How does an antibody grip a surface where opposite charges, polar strand edges and hydrophobic side chains lie close together? Each polar group it covers gives up water and needs a new partner, while each hydrophobic patch needs a matching shape. That is the problem posed by this site on a bacterial glycine cleavage system H protein.

Target sequence: MSNVPADLRYAKSHEWLKLEADGTATIGITDYAQSSLGDITYVQLPKVGAALKAGETFGVVESVKAASDLYAPAGGTVVAVNAELDSAPDAVNRAPYAEGWMLKLKLANPADANALLNAADYGKLLG

Starting antibody Fv: VH: EVQLVQSGAEVKKPGASVKVSCKASGFTFTAPTVHWVRQRPGQGLEWIGWIITDNGRTMFDPKFQGKARITVDASISTAYLELSRLRSDDTAVYYCSRNSGDYWGQGTLVTVSS VL: AVVMTQTPLSLPVTLGQPASISCKSSQSYSPLNLEIEFNWFQQRPGQSPKRLIYLADDRDSGVPDRFSGSGSGTDFTLKISRVEAEDLGVYYCWQKVEGLPTFGQGTKLEIK

The predicted pose of the binder on its target:
């Protein structure tokens, strides 16, 4: 069974969000998502300063067999991206909730994180 | 404010090539993928191919493999579709779109006639 | 190769009445399968296509709430609760499977 940390929020499209005290959020894909995609060979992320709406495609992840869109779980401005994924995209496979993080947003409305699935509801989606 | 602006209509002879452009405006060209779609007169939409804008990797519908070429010039926020060995049944409107269709260009009519 | 079958191909409607469009795919969709996406597009006469629904049932920004998508597996439905004149045009289902998108044939929505 895939790992679903209890303190994160989740989109039905399998992105996770960690809300920080200052209203910023860290975003990546779940352990379920990286396992389902297989070996990740490339990740395209937005530029710092990009404005995103909730549900907007913010990037793409490429595995050996396909490219999949990455959806923003909440709206905000990109304040950081994980540059290590340029040379080591397999960090997403090895540590999806740690070194495999993808971007950090300054949320337009931090309360929007409450609309996301909690770990129990996301786990229920996975069956 | 996000817009995809395509090059103007083209008239070509059979056997020629055409290069259609799709320029992003109102934002930096940060879309992860650009898709090209064809619509022949009175017919539905046909997907041609996509490109990952950062690394230039492409995928095509098999019937366009070897016929279509997709490229990006990130310095001017522009994607291109090049079609070779044009036939009269390549007469169509050609659309670019961002990602899985969240924004579309206005279309470019390519007419192939002898 | 994925086969997308829309029914009906032509749908005459009366303004103010509901409309329903079906799409059947040869490939099963599930939100658990990240290699598969399903969308609905609208094309008004003389215009570019516009995405209405993504991920089977999420309305795109600015899409009126009279539009709804539903379905899973192989059977999908686009519903318009009350048809307005601006809704006339052709509707396409669309599925991406392992990076390869396919459109349905289209359903033309037209006044009876």
């Amino acid at each position: 069974m895939s790992n679903v940390p209890a303190d994160l929020r989740y989109a039905k499209s399998h992105e996770w969000l960690k809300l920080e005290a200052d209203g910023t959020a860290t975003i990546g894909i779940t352990d379920y998502a990286q396992s389902s995609l297989g070996d990740i060979t490339y990740v395209q992320l937005p530029k710092v300063g990009a404005a995103l709406k909730a549900g907007e495609t913010f990037g793409v992840v490429e595995s050996v067999k396909a490219a999949s869109d990455l959806y923003a779980p909440a709206g905000g401005t990109v304040v950081a991206v994980n540059a290590e994924l340029d040379s080591a995209p397999d960090a997403v496979n090895r540590a999806p909730y740690a070194e495999g993080w993808m971007l950090k947003l300054k949320l337009a409305n931090p309360a929007d994180a409450n609309a996301l699935l909690n770990a129990a509801d996301y786990g229920k989606l996975l069956g | 404010e996000v817009q995809l602006v395509q090059s103007g209509a083209e008239v070509k002879k059979p056997g020629a090539s055409v290069k259609v452009s799709c320029k992003a405006s109102g934002f930096t060209f940060t879309a992860p993928t650009v898709h090209w779609v064809r619509q022949r007169p009175g017919q539905g939409l046909e997907w041609i191919g996509w490109i990952i804008t950062d690394n230039g990797r492409t995928m095509f519908d098999p019937k366009f493999q070897g016929k279509a070429r997709i490229t990006v010039d990130a310095s001017i926020s522009t994607a291109y579709l090049e079609l070779s060995r044009l036939r009269s049944d390549d007469t169509a409107v050609y659309y670019c779109s961002r990602n899985s269709g969240d924004y579309w260009g206005q279309g470019t009519l390519v007419t192939v006639s002898s | 190769a994925v086969v997308m079958t829309q029914t009906p191909l032509s749908l005459p409607v009366t303004l103010g009445q509901p409309a329903s469009i079906s799409c059947k795919s040869s490939q099963s969709y599930s939100p658990l399968n990240l290699e598969i996406e399903f969308n609905w597009f609208q094309q008004r006469p003389g215009q570019s296509p516009k995405r209405l629904i993504y991920l089977a049932d999420d309305r795109d920004s600015g899409v009126p709430d009279r539009f709804s998508g539903s379905g899973s597996g192989t059977d999908f439905t686009l519903k318009i609760s009350r048809v307005e004149a601006e809704d006339l045009g052709v509707y396409y289902c669309w599925q991406k499977v392992e990076g390869l998108p396919t459109f349905g044939q289209g359903t033309k929505l037209e006044i009876k």

All structures and binding effects here are computed; none is measured. H: and L: mark the antibody's heavy and light chains, each numbered sequentially, and residues without a prefix belong to the target. The starting design is the first running best.

## H:53 and L:96

Q: Should H:T53→L/L:K96→N go into the affinity-maturation round?

A: No; it is predicted to undermine binding. In CDR-H2, H:T53 hydrogen-bonds to Q44, which a leucine side chain cannot do. L:K96 in CDR-L3 only grazes D69, and neither replacement holds a contact. The lost bond may matter, but the two mutations cannot be separated.

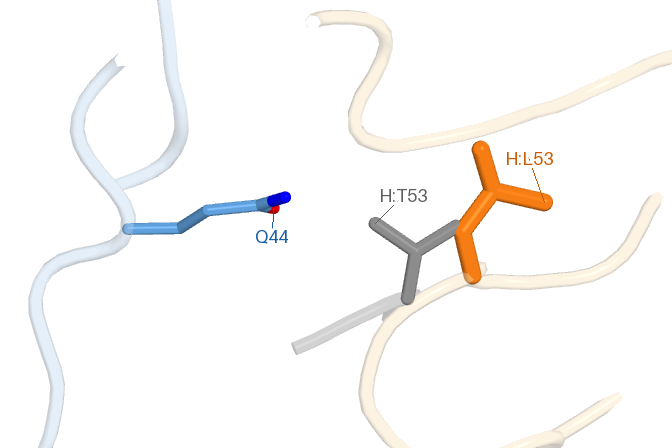
H:T53→L beside Q44, with the old side chain in gray, the new one in orange and target residues in blue. The close-ups each come from a single predicted structure, whose polar contacts are dashed; the discussion ignores those that don't recur across predictions.

## L:55

Q: Is L:L55→Y predicted to bind more strongly than the running best, or more weakly?

A: More weakly. This CDR-L2 leucine rests against K12 and Y71. Tyrosine keeps K12 but trades Y71 for S13, and across the interface H:D54 loses its backbone hydrogen bond to Q44. The larger ring perhaps fits poorly and shifts the antibody.

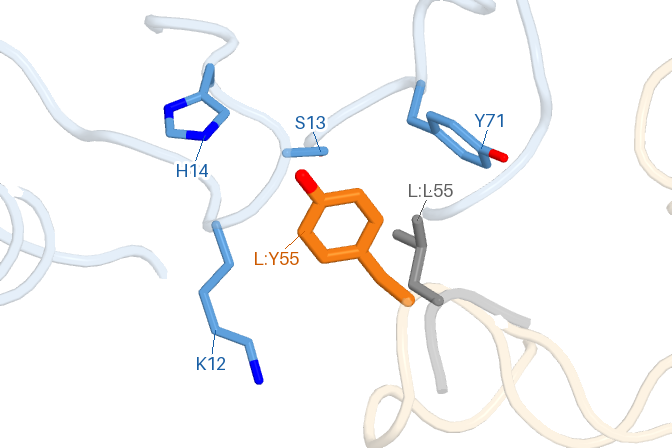
L:L55→Y with K12, S13, H14 and Y71.

## H:30, H:32 and H:99

Q: True or false: relative to the running best, H:T30→Y/H:P32→T/H:N99→H is predicted to favor binding.

A: False; it is expected to disfavor binding. In CDR-H1, H:P32 lies against Q44, T57, G59 and V60, whereas threonine merely brushes Q44. H:Y30 stays on K47 and adds a backbone bond to Q44, and H:H99 stays on T57. However, H:T53 and the H:D54 backbone lose their bonds to Q44, so the losses plausibly outweigh the gains.

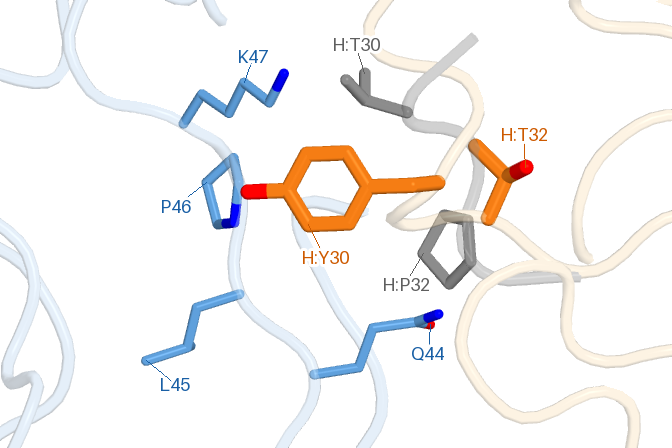
H:T30→Y/H:P32→T near Q44, L45, P46 and K47, with the old binder laid onto the new pose.

## H:55 and H:102

Q: Does H:N55→R/H:D102→E belong in the maturation round?

A: Yes; it is predicted to boost binding and becomes the running best. Arginine at H:55 keeps the contact with Y42 and turns a hydrogen bond to E62 into a salt bridge. In CDR-H3, H:D102 has no stable partner, but glutamate, one methylene longer, hydrogen-bonds to the side chain and backbone of T57, despite approaching negatively charged E56. Either mutation, or both, could supply the gain.

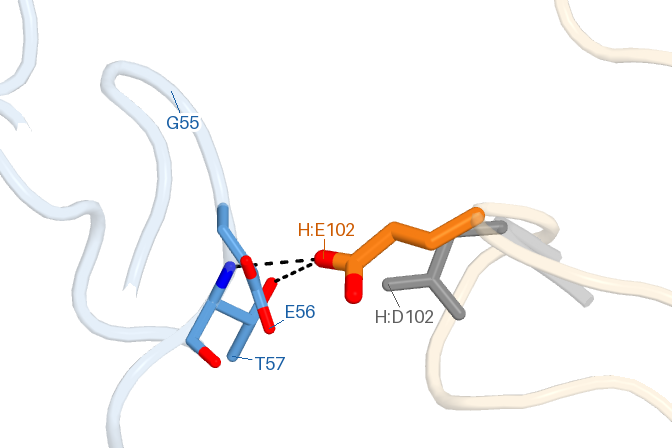
H:D102→E with G55, E56 and T57.

## H:31

Q: Which better describes H:A31→K in the model: a stronger binder than the running best, or a weaker one?

A: A weaker one. Alanine and lysine alike make only glancing contact with Q44, so the new charge finds no partner. L:P31 gains packing on L125, while H:D54 loses its backbone bond to Q44. That loss may contribute, though the local contacts explain little.

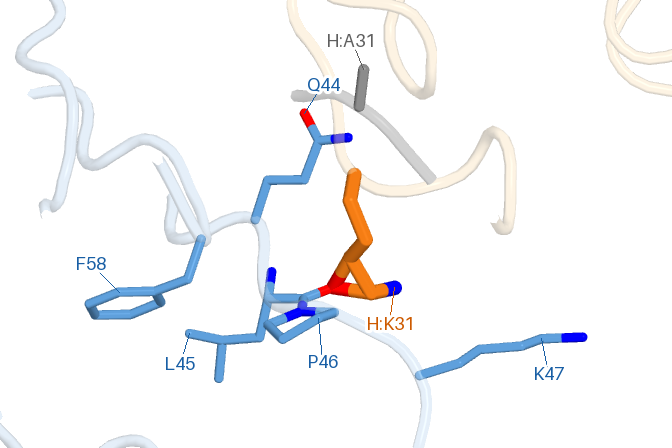
H:A31→K near Q44, L45, P46, K47 and F58, with the old binder laid onto the new pose.

## H:32, L:58 and L:61

Q: True or false: H:P32→Y/L:D58→L/L:S61→M is expected to favor binding.

A: False; predicted binding is about unchanged, so the running best stays. Tyrosine leaves proline's contacts to pack on T57 and F58 and bond to the T57 backbone. Neighboring CDR-H1 residues gain contacts along Q44 to P46, while H:T53 and the H:D54 backbone release Q44. L:L58 replaces a salt bridge to K12 with simple packing, and L:M61 remains peripheral. Gains and losses may cancel.

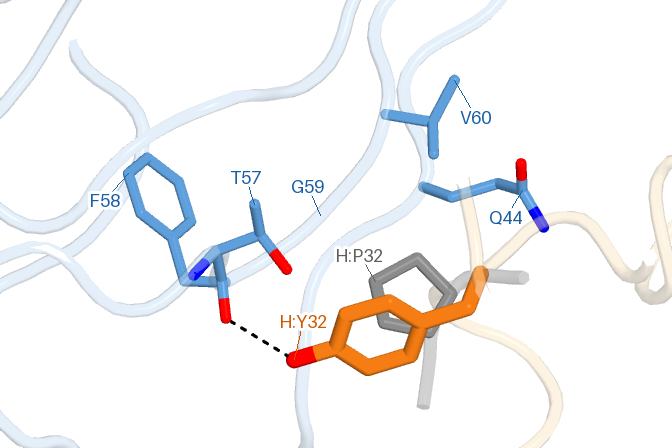
H:P32→Y with Q44, T57, F58, G59 and V60.

## H:54

Q: Should H:D54→G go forward into maturation?

A: Yes; it is computed to strengthen binding and becomes the running best. Aspartate packs against and hydrogen-bonds to Y42 and Q44. Glycine retains only the backbone bond to Q44, while L:E35 gains contact with A66. Why would fewer local contacts help? Possibly glycine lets the loop bend more comfortably, or avoids the cost of stripping water from a carboxylate.

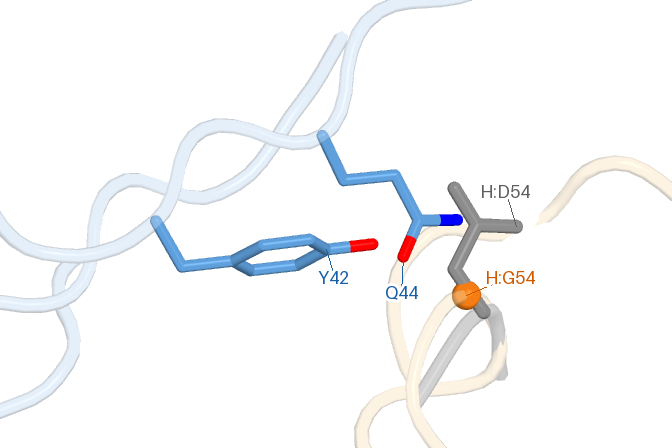
H:D54→G with Y42 and Q44.

## H:99

Q: Is H:N99→S modelled as a stronger binder than the running best, or a weaker one?

A: Neither; it is predicted to bind about equivalently and is not kept. Serine preserves asparagine's packing on T57 and adds a hydrogen bond there. H:R98 and L:R51 gain bonds to the target backbone, but H:S100 loses its bond to D69 and H:T30 leaves K47. This looks like an even exchange.

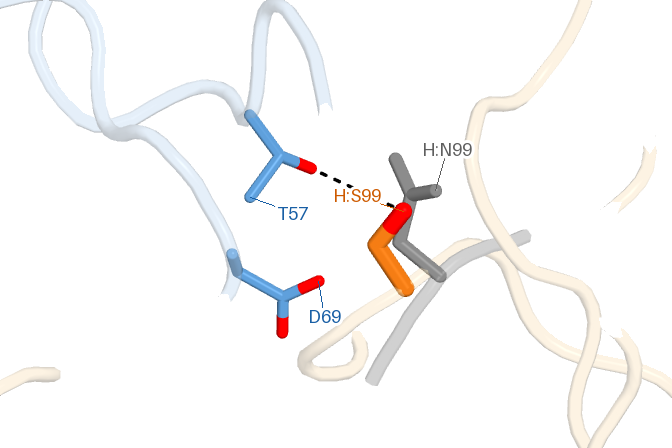
H:N99→S with T57 and D69.

## H:32 and H:55

Q: True or false: the model favors H:P32→Q/H:R55→D over the running best.

A: False; it predicts much weaker binding. Aspartate at H:55 gives up the packing on Y42 and the salt bridge, and sets a negative charge beside E62. Glutamine at H:32 abandons G59 and V60 and hardly reaches T57 or F58. Charge repulsion is a likely cause, but the glutamine may share the blame.

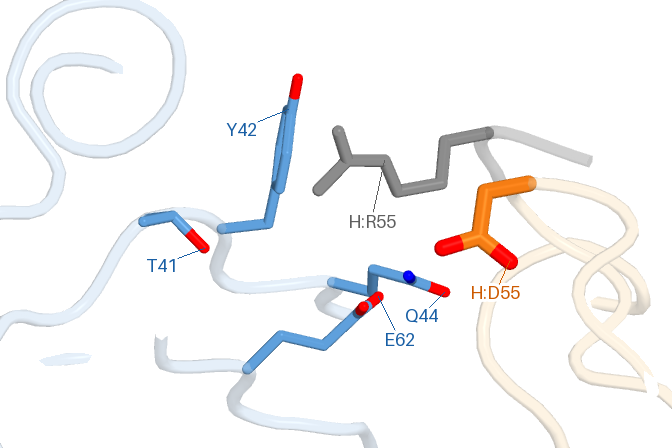
H:R55→D with T41, Y42, Q44 and E62.

## H:32

Q: Does H:P32→H earn a place in the maturation round?

A: Yes; it is expected to improve binding and becomes the running best. Proline's packing on G59 and V60 gives way to a hydrogen bond with T57 and a backbone bond with Q44. Unlike proline, histidine has both a polar ring and a backbone NH. H:T28 and H:A31 also gain contacts along L45 to K47, so the loop apparently settles better, even though H:T53 loses its bond to Q44.

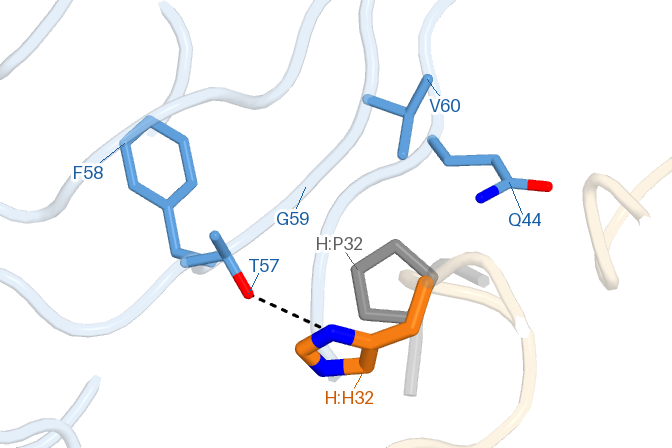
H:P32→H with Q44, T57, F58, G59 and V60.

## L:98

Q: Is L:E98→G predicted to be the stronger binder or the weaker, compared with the running best?

A: Neither; predicted binding is much the same, and the running best stands. This CDR-L3 position has no lasting target contact with either residue, which probably explains the tolerance. H:I52 picks up packing on Y42 without evident benefit.

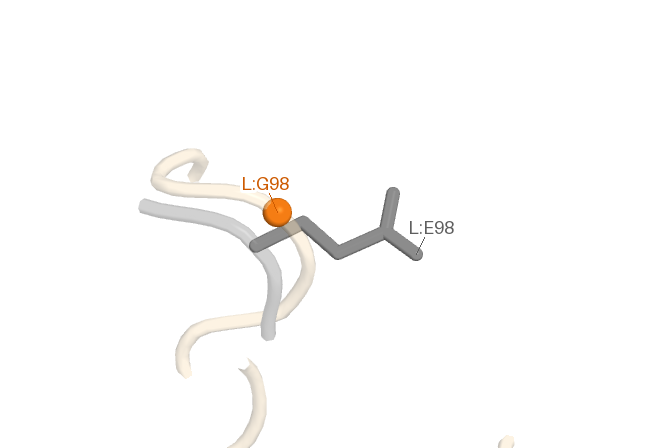
L:E98→G, with no target residue close enough to be drawn.

## H:100 and H:102

Q: True or false: H:S100→A/H:E102→R would favor binding in the model.

A: False; it is predicted to disfavor binding heavily. Alanine lacks the hydroxyl that bonds H:S100 to D69. Arginine might seem suited to nearby E56, yet it finds no stable partner and forfeits glutamate's bonds to T57. H:H32 lets go of T57 too, suggesting that these polar contacts support one another.

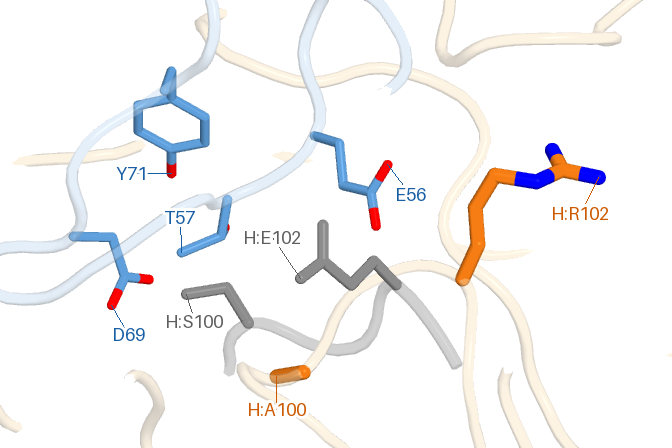
H:S100→A/H:E102→R with E56, T57, D69 and Y71.

## H:102, L:37 and L:58

Q: Should H:E102→D/L:E37→Q/L:D58→N enter the maturation round?

A: No; it is expected to undermine binding severely, conservative as each mutation looks. Aspartate seems too short to bond to T57, and H:H32 and H:N99 also lose their bonds there. L:Q37 removes a like charge near D69 but loses the hydrogen bond to Y71, and neutral L:N58 cannot form the salt bridge to K12. The share of each mutation is unknown.

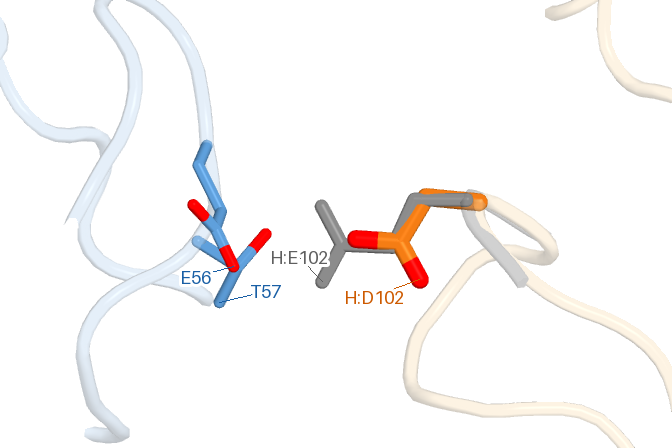
H:E102→D with E56 and T57.

## H:98, L:32 and L:34

Q: Which is the prediction for H:R98→P/L:L32→D/L:L34→I: stronger binding than the running best, or weaker?

A: Far weaker. Proline removes the H:R98 salt bridge to E56 and may distort CDR-H3. In CDR-L1, L:D32 stays on Y32 but loses L125 and L126, hydrophobic neighbors ill suited to a carboxylate. L:I34 keeps H14, A33 and L37 but loses Y32. Any of these losses could contribute.

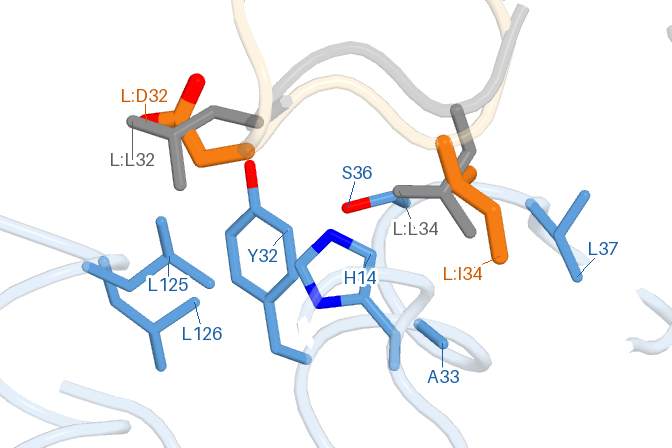
L:L32→D/L:L34→I with H14, Y32, A33, S36, L37, L125 and L126.

## L:31, L:98 and L:99

Q: True or false: L:P31→I/L:E98→G/L:G99→I is predicted to favor binding over the running best.

A: True, and it becomes the running best. L:I31 keeps the backbone bond to H14 and packs on K12 instead of L125. L:G98 and L:I99 come lightly within reach of A67, while H:W50 gains packing on A67 and L:L34 a backbone bond to S68. Since L:E98→G alone changes little, the isoleucines probably matter, perhaps by seating the antibody more closely.

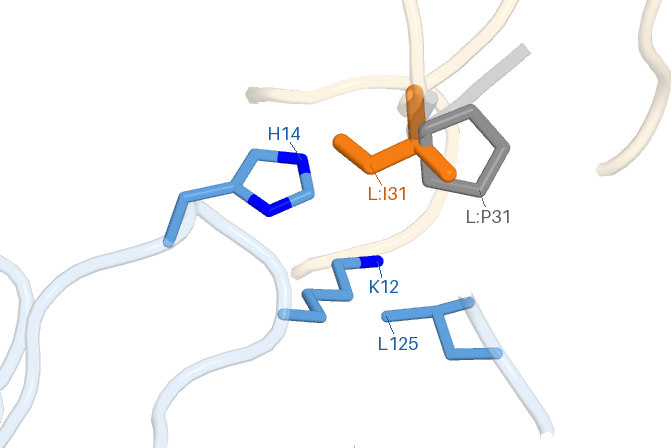
L:P31→I with K12, H14 and L125.

## What this target wants

The overall best carries H:P32→H/H:D54→G/H:N55→R/H:D102→E/L:P31→I/L:E98→G/L:G99→I. It is predicted to bind far better than the start, with a confidently modelled interface.

Final sequence: VH: EVQLVQSGAEVKKPGASVKVSCKASGFTFTAHTVHWVRQRPGQGLEWIGWIITGRGRTMFDPKFQGKARITVDASISTAYLELSRLRSDDTAVYYCSRNSGEYWGQGTLVTVSS VL: AVVMTQTPLSLPVTLGQPASISCKSSQSYSILNLEIEFNWFQQRPGQSPKRLIYLADDRDSGVPDRFSGSGSGTDFTLKISRVEAEDLGVYYCWQKVGILPTFGQGTKLEIK

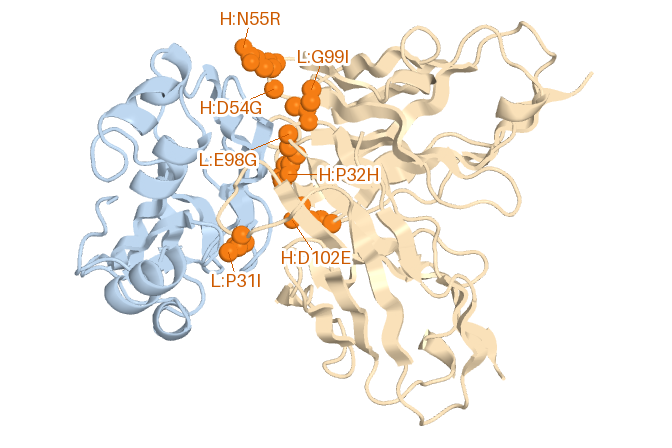
The whole final complex, with the target in pale blue, the binder in pale orange and side chains that differ from the start as orange spheres.

The predictions favor matched charges: arginines at H:55 and H:57 facing E62, another at H:98 facing E56, and aspartates at L:57 and L:58 facing K12. They favor hydrogen bonds to T57 from H:H32, H:N99 and a glutamate at H:102, and to Y71 from L:E37. Along Y42 and Q44, they favor backbone bonding, with glycine at H:54 and histidine at H:32.

On the light chain, they favor aliphatic packing: L:L32 and L:L34 against the helical patch around Y32, L37 and L126, with L:I31 on K12 and L:L55 between K12 and Y71.

They disfavor lysine at H:31 and tyrosine at L:55. With less certainty, because these mutations come in groups, they also argue against an acid at H:55 or L:32, proline at H:98, and aspartate or arginine at H:102.